Mutating a nanobody against a Halomonas helix-turn-helix regulator

The surface this nanobody covers spans helices, strands and loops of a helix-turn-helix transcriptional regulator from Halomonas. It is rich in arginine and lysine, with polar side chains and a tryptophan among them. None of these binders has been made or tested, so all structures and binding outcomes are predictions.

Target sequence: MSPRLLTEKQAAEYTGYRPTTFRQSRWTGQLGGHPAPKSIKIGRAVRYDRAELDAWIERITKLGASK

Starting nanobody: QVQLVESGGGLVQAGGSLRLSCAASGRTDSIATVGWFRQAQGKEREFVATIEWSDGSAYYTNSVKGRFTISRDDATNTVYLQMNSLKPEDTAIYYCAALLKDDDDDDEGRAEFDYWGQGTQVTVSS

Co-folded model of the target and the binder:
């Protein structure tokens, strides 16, 4: 069963990145050369809404498919 | 518990170089990431560079790429920021910060850096 709110590790796996690469996107604002997906702060923890990750994937796939 | 002490700030002419140091002490085995942030007068604090404790991977904000290099000395638990080709817009208070590892194996991720140094002033004159 897939959670709606993903941990950093789960979000990295979902998008195909190493966790360290994914983590840095919160500070650089960039992931894979595109604006990074938005994160959610819950207490000390970070979470990623799967819908935001899906929207991010759609955005980068559209740009990459322009050939 | 981690303590961070910055040093190396100062006044330098545009085009010059400075090296900032961040000495980490205490429970340094709990660190996942060390970063440099800066805050210019009247502006929000912004990300400059990070280095991952586990593999040494470094990441930079776009405005400093090619000019700044972050590095780590494992023997002394000191992180450096080598700043070359400095510009007046690099003038700021530079802060060192540490992000701790998660306690569990699922790598949940921490939202905020846990420890901060006091900051060191860098002033670049034209």
């Amino acid at each position: 069963m897939s959670p709606r709110l993903l941990t950093e590790k789960q979000a990295a796996e979902y998008t195909g990145y190493r966790p360290t690469t994914f983590r840095q996107s919160r500070w650089t604002g960039q992931l894979g050369g595109h604006p990074a997906p938005k994160s959610i702060k819950i207490g000390r923890a970070v979470r990623y809404d799967r819908a935001e990750l899906d929207a991010w994937i759609e955005r980068i796939t559209k740009l990459g498919a322009s050939k | 518990q981690v303590q961070l002490v910055e040093s190396g700030g100062g006044l330098v002419q545009a085009g010059g170089s400075l090296r900032l140091s961040c000495a980490a002490s205490g429970r340094t085995d709990s660190i996942a990431t060390v970063g440099w942030f800066r805050q210019a007068q009247g502006k929000e604090r912004e990300f400059v560079a990070t280095i991952e404790w586990s593999d040494g991977s470094a990441y930079y904000t776009n405005s400093v790429k090619g000019r700044f290099t972050i590095s780590r000395d494992d023997a002394t638990n000191t992180v450096y920021l080598q700043m070359n080709s400095l510009k007046p817009e690099d003038t700021a208070i530079y802060y060192c910060a540490a992000l701790l590892k998660d306690d569990d194996d699922d790598d949940e991720g921490r939202a905020e850096f846990d420890y901060w140094g006091q900051g060191t002033q860098v002033t670049v004159s034209s």

Residues are numbered sequentially along each chain, not by an antibody scheme. Each trial mutates the best design so far, called the reference.

1. Q: Does the variant with glutamate in place of Asp106 gain or lose affinity compared with the reference? A: Neither; predicted affinity is conserved. This CDR3 aspartate only grazes the target's Thr7 and Lys9, and glutamate makes no lasting contact, so little seems to be at stake. Asp106 stays.

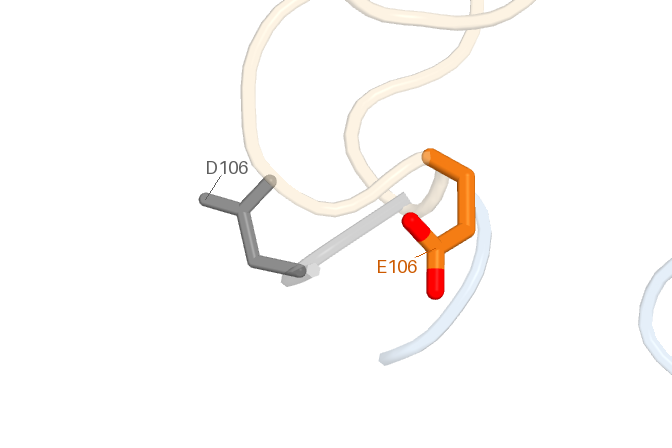
Glutamate (orange) in place of Asp106 (gray), with the old binder laid onto the new pose and no target residue (otherwise blue) near enough to draw. Dashes in these pictures mark polar contacts in a single prediction; a bond that most other predictions lack is treated as absent in the text.

2. Q: Does proline in place of Leu99 cost anything in binding? A: Yes, predicted binding falls steeply. In CDR3, Leu99 rests against the target's Trp27, and the proline variant cannot be placed reliably. Proline may both remove a hydrophobic contact and distort the loop's backbone. Leucine is kept.

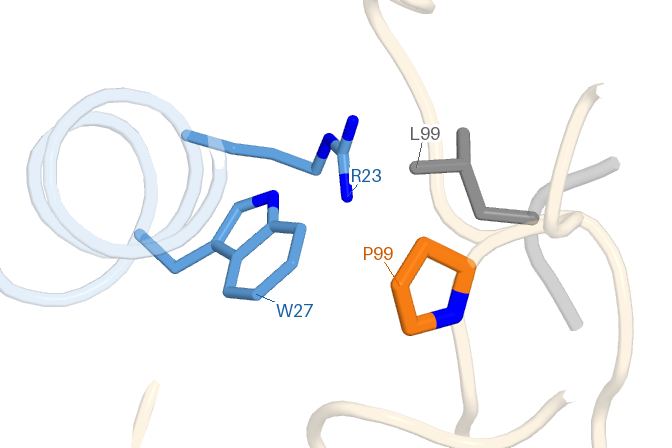
Proline in place of Leu99, with the target's Arg23 and Trp27.

3. Q: Does arginine in place of Tyr59 reduce binding? A: Yes, it is predicted to. The CDR2 tyrosine lies against the target's Gln24, while the variant's position is uncertain. A flexible, positive side chain is probably a poor substitute for a flat ring on this already basic surface. The reference stands.

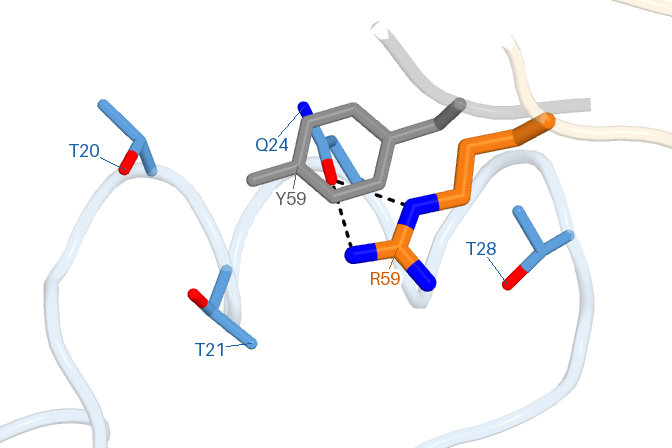
Arginine in place of Tyr59, with the target's Thr20, Thr21, Gln24 and Thr28.

4. Q: Would tryptophan in place of Phe113 be a gain or a loss for binding? A: Neither one, as modelled. Either ring at this CDR3 position meets the target's Trp27, although the binder's Asp107 stops leaning on target Lys9 in the variant. The larger aromatic seems to fit without adding anything, and Phe113 remains.

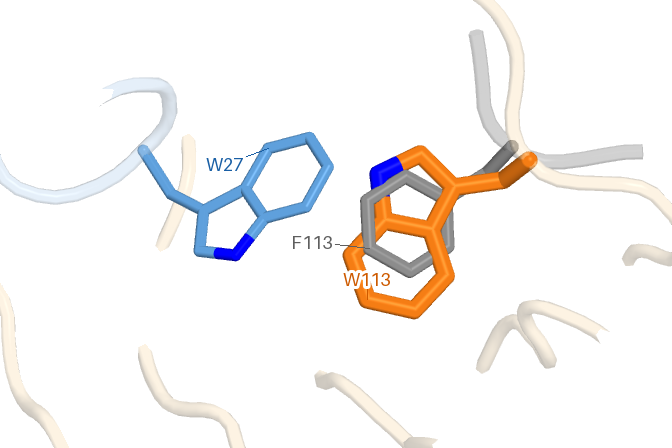
Tryptophan in place of Phe113, with the target's Trp27.

5. Q: How should the variant with lysine in place of Ala111 rank in binding? A: Below the reference, by prediction. This CDR3 alanine sits against the target's Lys41 and forms a backbone-to-backbone hydrogen bond with its Arg44. The variant has no dependable placement, plausibly because a long, positive side chain crowds and repels those neighbours. Alanine stays.

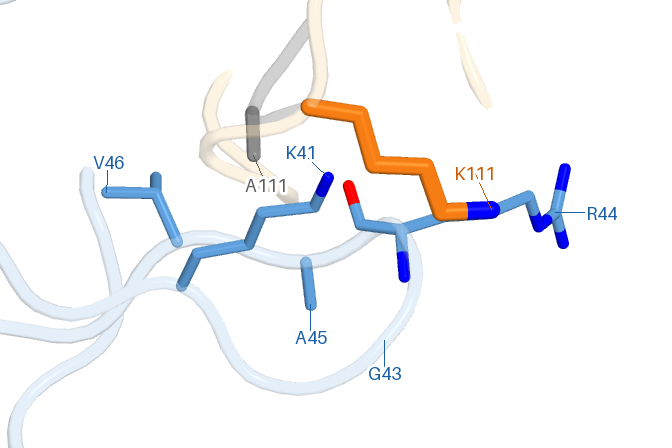
Lysine in place of Ala111, laid onto the earlier design's pose, with target residues including Lys41, Arg44 and Val46.

6. Q: How does glutamate in place of Phe113 rate as a change to binding? A: Harmful, the prediction suggests. The ring that touches target Trp27 is gone, and no trustworthy arrangement emerges. Since tryptophan is tolerated here, the position appears to need a hydrophobic face, which a carboxylate cannot offer. The mutation is dropped.

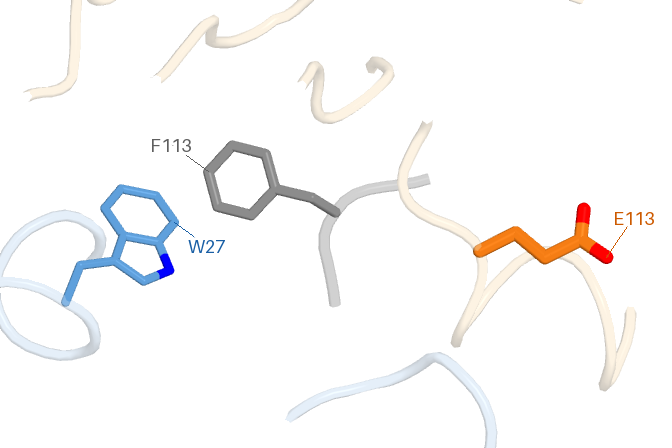
Glutamate in place of Phe113, laid onto the earlier design's pose, with the target's Trp27.

7. Q: Does the variant with arginine in place of Asp107 gain or lose affinity? A: It gains predicted affinity. In CDR3, Asp107 touches target Lys9 and bonds to its backbone, whereas Arg107 uses its own backbone to hydrogen-bond with target Thr7. Elsewhere, binder Asp55 meets and hydrogen-bonds to target Thr20, the backbone of binder Ala111 bonds to target Arg26, and binder Thr33 loses its bond to target Arg23. The benefit may come from this wider resettling more than from the new charge. This variant becomes the reference.

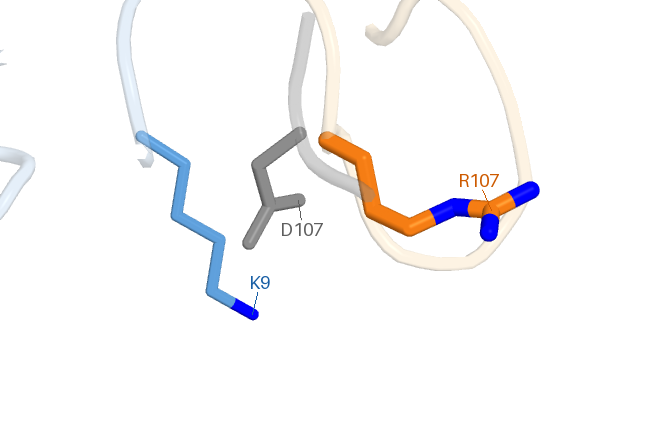
Arginine in place of Asp107, with the target's Lys9.

8. Q: On this new reference, does arginine in place of Tyr59 cost anything? A: Yes, a great deal of predicted binding is lost. The ring against target Gln24 is again removed, and again the binder cannot be placed with confidence. A loss in both backgrounds strengthens the case for tyrosine, which stays.

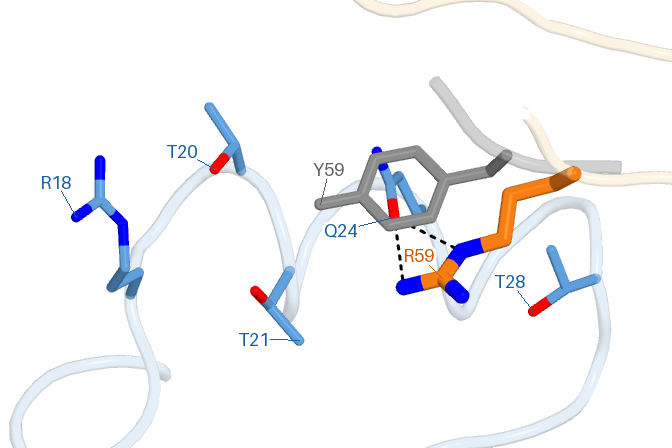
Arginine in place of Tyr59, with target residues including Arg18, Thr20 and Gln24.

9. Q: Does glutamate in place of Asp114 reduce binding? A: No, it increases computed binding. This CDR3 aspartate has no stable target contact, and the longer glutamate only just reaches target Arg44. Binder Glu108 gains hydrogen bonds to the target's Thr7 and Glu8 backbone, and the backbone of binder Arg107 gains one to target Arg23. Packing is lost between binder Asp55, Leu99 and Glu108 and target Thr20, Arg23 and Thr7, respectively. The improvement may therefore be largely indirect. Glu114 is carried forward.

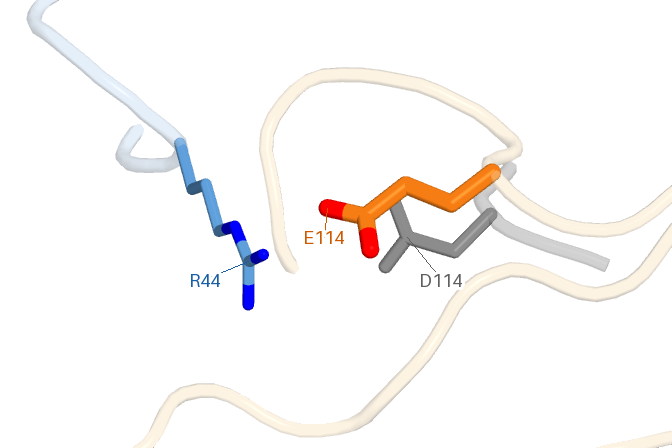
Glutamate in place of Asp114, with the target's Arg44.

10. Q: Would proline in place of Gly109 be a gain or a loss for binding? A: Neither is predicted. The CDR3 glycine's backbone hydrogen bond to target Glu8 gives way to proline's contact with Glu8 and Arg23. Binder Glu108 shifts its packing from target Glu8 to Thr7, and binder Arg107 loses its bond to Arg23. The exchanges seem to cancel, and the reference is unchanged.

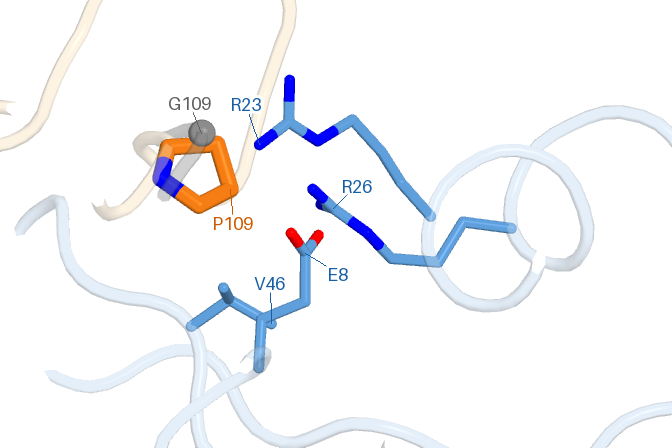
Proline in place of Gly109, with the target's Glu8, Arg23, Arg26 and Val46.

11. Q: How should the variant with aspartate in place of Arg107 rank? A: Level with the reference in modelled binding. Arginine bonds through its backbone to target Arg23 but puts a positive charge near target Lys9. Aspartate forms a salt bridge with Lys9 and backbone bonds with it and target Thr7. Binder Glu108 and Gly109 gain links to target Arg47 and Val46, perhaps offset as binder Thr33 and Thr50 loosen their hold on target Trp27 and Glu108 loses its bond to Thr7. Arg107 stays, though it appears dispensable in this background.

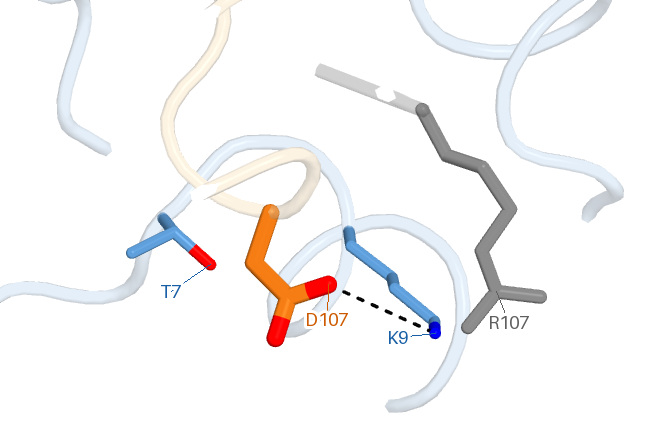
Aspartate in place of Arg107, with the old binder laid onto the new pose and the target's Thr7 and Lys9 drawn.

12. Q: How does asparagine in place of Asp55 rate? A: Most likely neutral for predicted binding. The CDR2 aspartate forms a salt bridge with target Arg18, while the uncharged amide merely brushes the target's Arg18 and Thr20. Binder Leu99 gains contact with target Arg23, so the bridge is either worth little or compensated. Asp55 is retained.

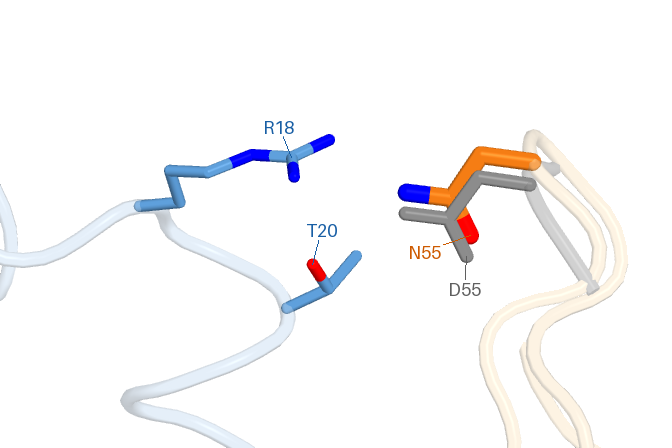
Asparagine in place of Asp55, with the target's Arg18 and Thr20.

13. Q: Does the variant with histidine in place of Arg107 gain or lose affinity? A: Neither; affinity is expected to hold. Histidine avoids the like-charge pairing with target Lys9, but only skims target Arg23, where arginine makes a backbone hydrogen bond. The position seems to accept quite different side chains. The reference keeps arginine.

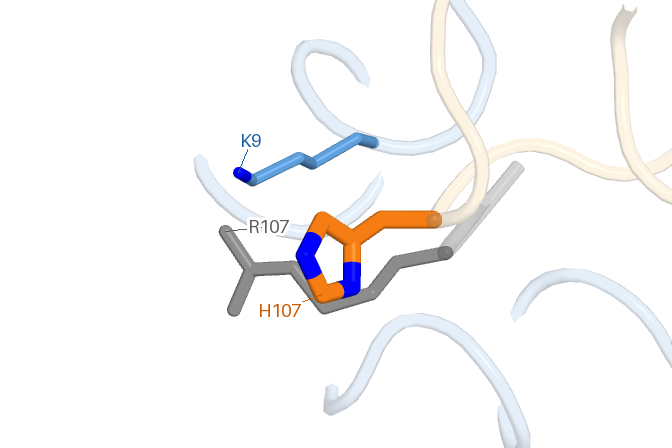
Histidine in place of Arg107, with the target's Lys9.

14. Q: Does serine in place of Gly109 cost anything in binding? A: No, it gains binding in the prediction. Serine keeps glycine's backbone bond to target Glu8, adds hydrogen bonds to the target's Glu8, Arg23 and Arg26, and nestles against Arg23. A small hydroxyl can both donate to a carboxylate and accept from arginine, which may explain why it helps where proline's packing does not. Ser109 joins the reference.

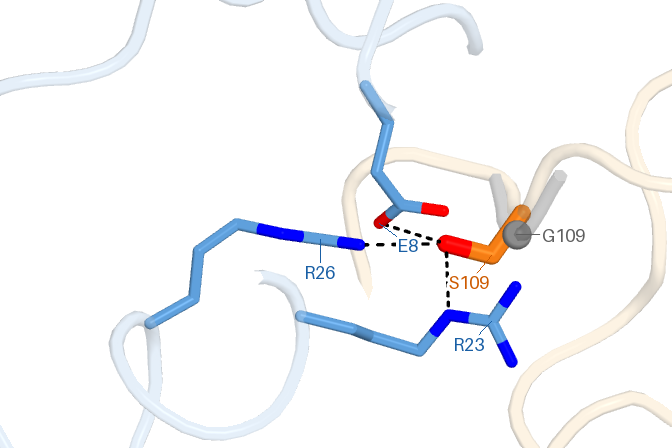
Serine in place of Gly109, with the target's Glu8, Arg23 and Arg26.

15. Q: Does glutamine in place of Thr50 reduce binding? A: Yes, modelled binding drops sharply. Like the CDR2 threonine, glutamine touches and hydrogen-bonds to target Trp27, and it also reaches target Gln24. The binder's Thr33, Phe37 and Tyr59 gain contacts, but Thr33 leaves Trp27, and hydrogen bonds from binder Asp55 to target Thr20 and from the Ser109 backbone to target Glu8 disappear. The longer side chain may displace its neighbours, though the contacts alone do not explain so large a loss. Threonine stays.

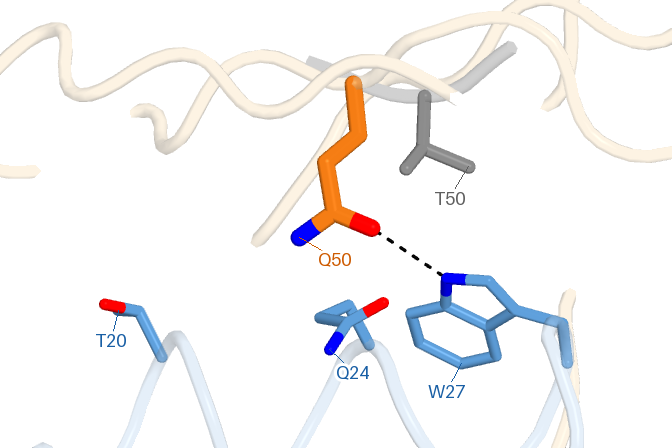
Glutamine in place of Thr50, with the target's Thr20, Gln24 and Trp27.

16. Q: Would aspartate in place of Ala32 be a gain or a loss for binding? A: A large predicted loss. The CDR1 alanine hardly reaches target Arg23, and aspartate forms a salt bridge with it. However, target Trp27 loses its contact with binder Thr33 and its hydrogen bond with binder Thr50, and binder Asp55 loses its bond to target Thr20. The bridge apparently comes at the expense of the surrounding fit. Alanine is kept.

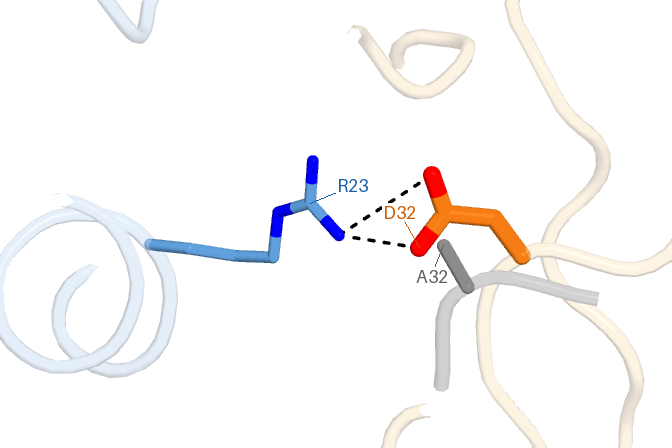
Aspartate in place of Ala32, with the target's Arg23.

The best design overall comes from trial 14, with arginine in place of Asp107, serine in place of Gly109 and glutamate in place of Asp114. It is predicted to bind far better than the starting nanobody, and its interface is modelled with moderate confidence.

Final nanobody: QVQLVESGGGLVQAGGSLRLSCAASGRTDSIATVGWFRQAQGKEREFVATIEWSDGSAYYTNSVKGRFTISRDDATNTVYLQMNSLKPEDTAIYYCAALLKDDDDDRESRAEFEYWGQGTQVTVSS

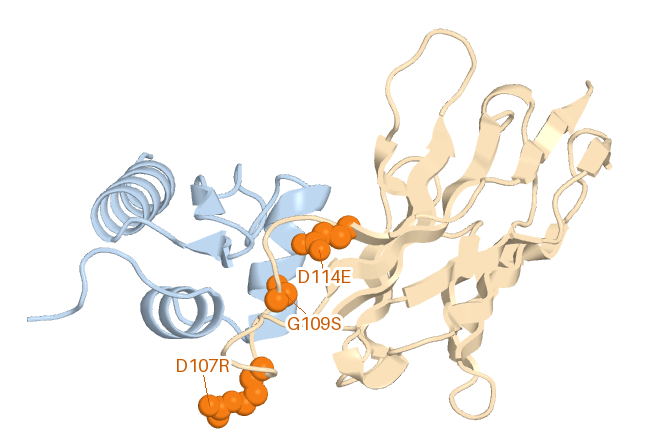
The whole final complex, with the target pale blue, the binder pale orange and the side chains that differ from the start as orange spheres.

Against this target, the predictions favor a binder that surrounds the target's Trp27, here with Thr33, framework Phe47, Thr50, Leu99 and Phe113. Among the residues tried, they prefer a compact threonine at binder position 50, leucine at 99 and an aromatic ring at 113, along with tyrosine at 59 against target Gln24.

At the target's charged patches, they favor small side chains: a hydroxyl at binder position 109 among target Glu8, Arg23 and Arg26, and alanine at 111 beside target Lys41 and Arg44. Glutamate is preferred to aspartate at 114, while 107 accepts varied chemistry once Glu114 is present. Binder Glu52 and Glu112 form salt bridges with target Arg23 and Lys41, though no trial tests their worth.

The predictions disfavor proline at 99, arginine at 59, lysine at 111, glutamate at 113, glutamine at 50 and aspartate at 32. The last two suggest that an added contact is a poor bargain when it disturbs the existing fit around the target's Trp27 and Thr20.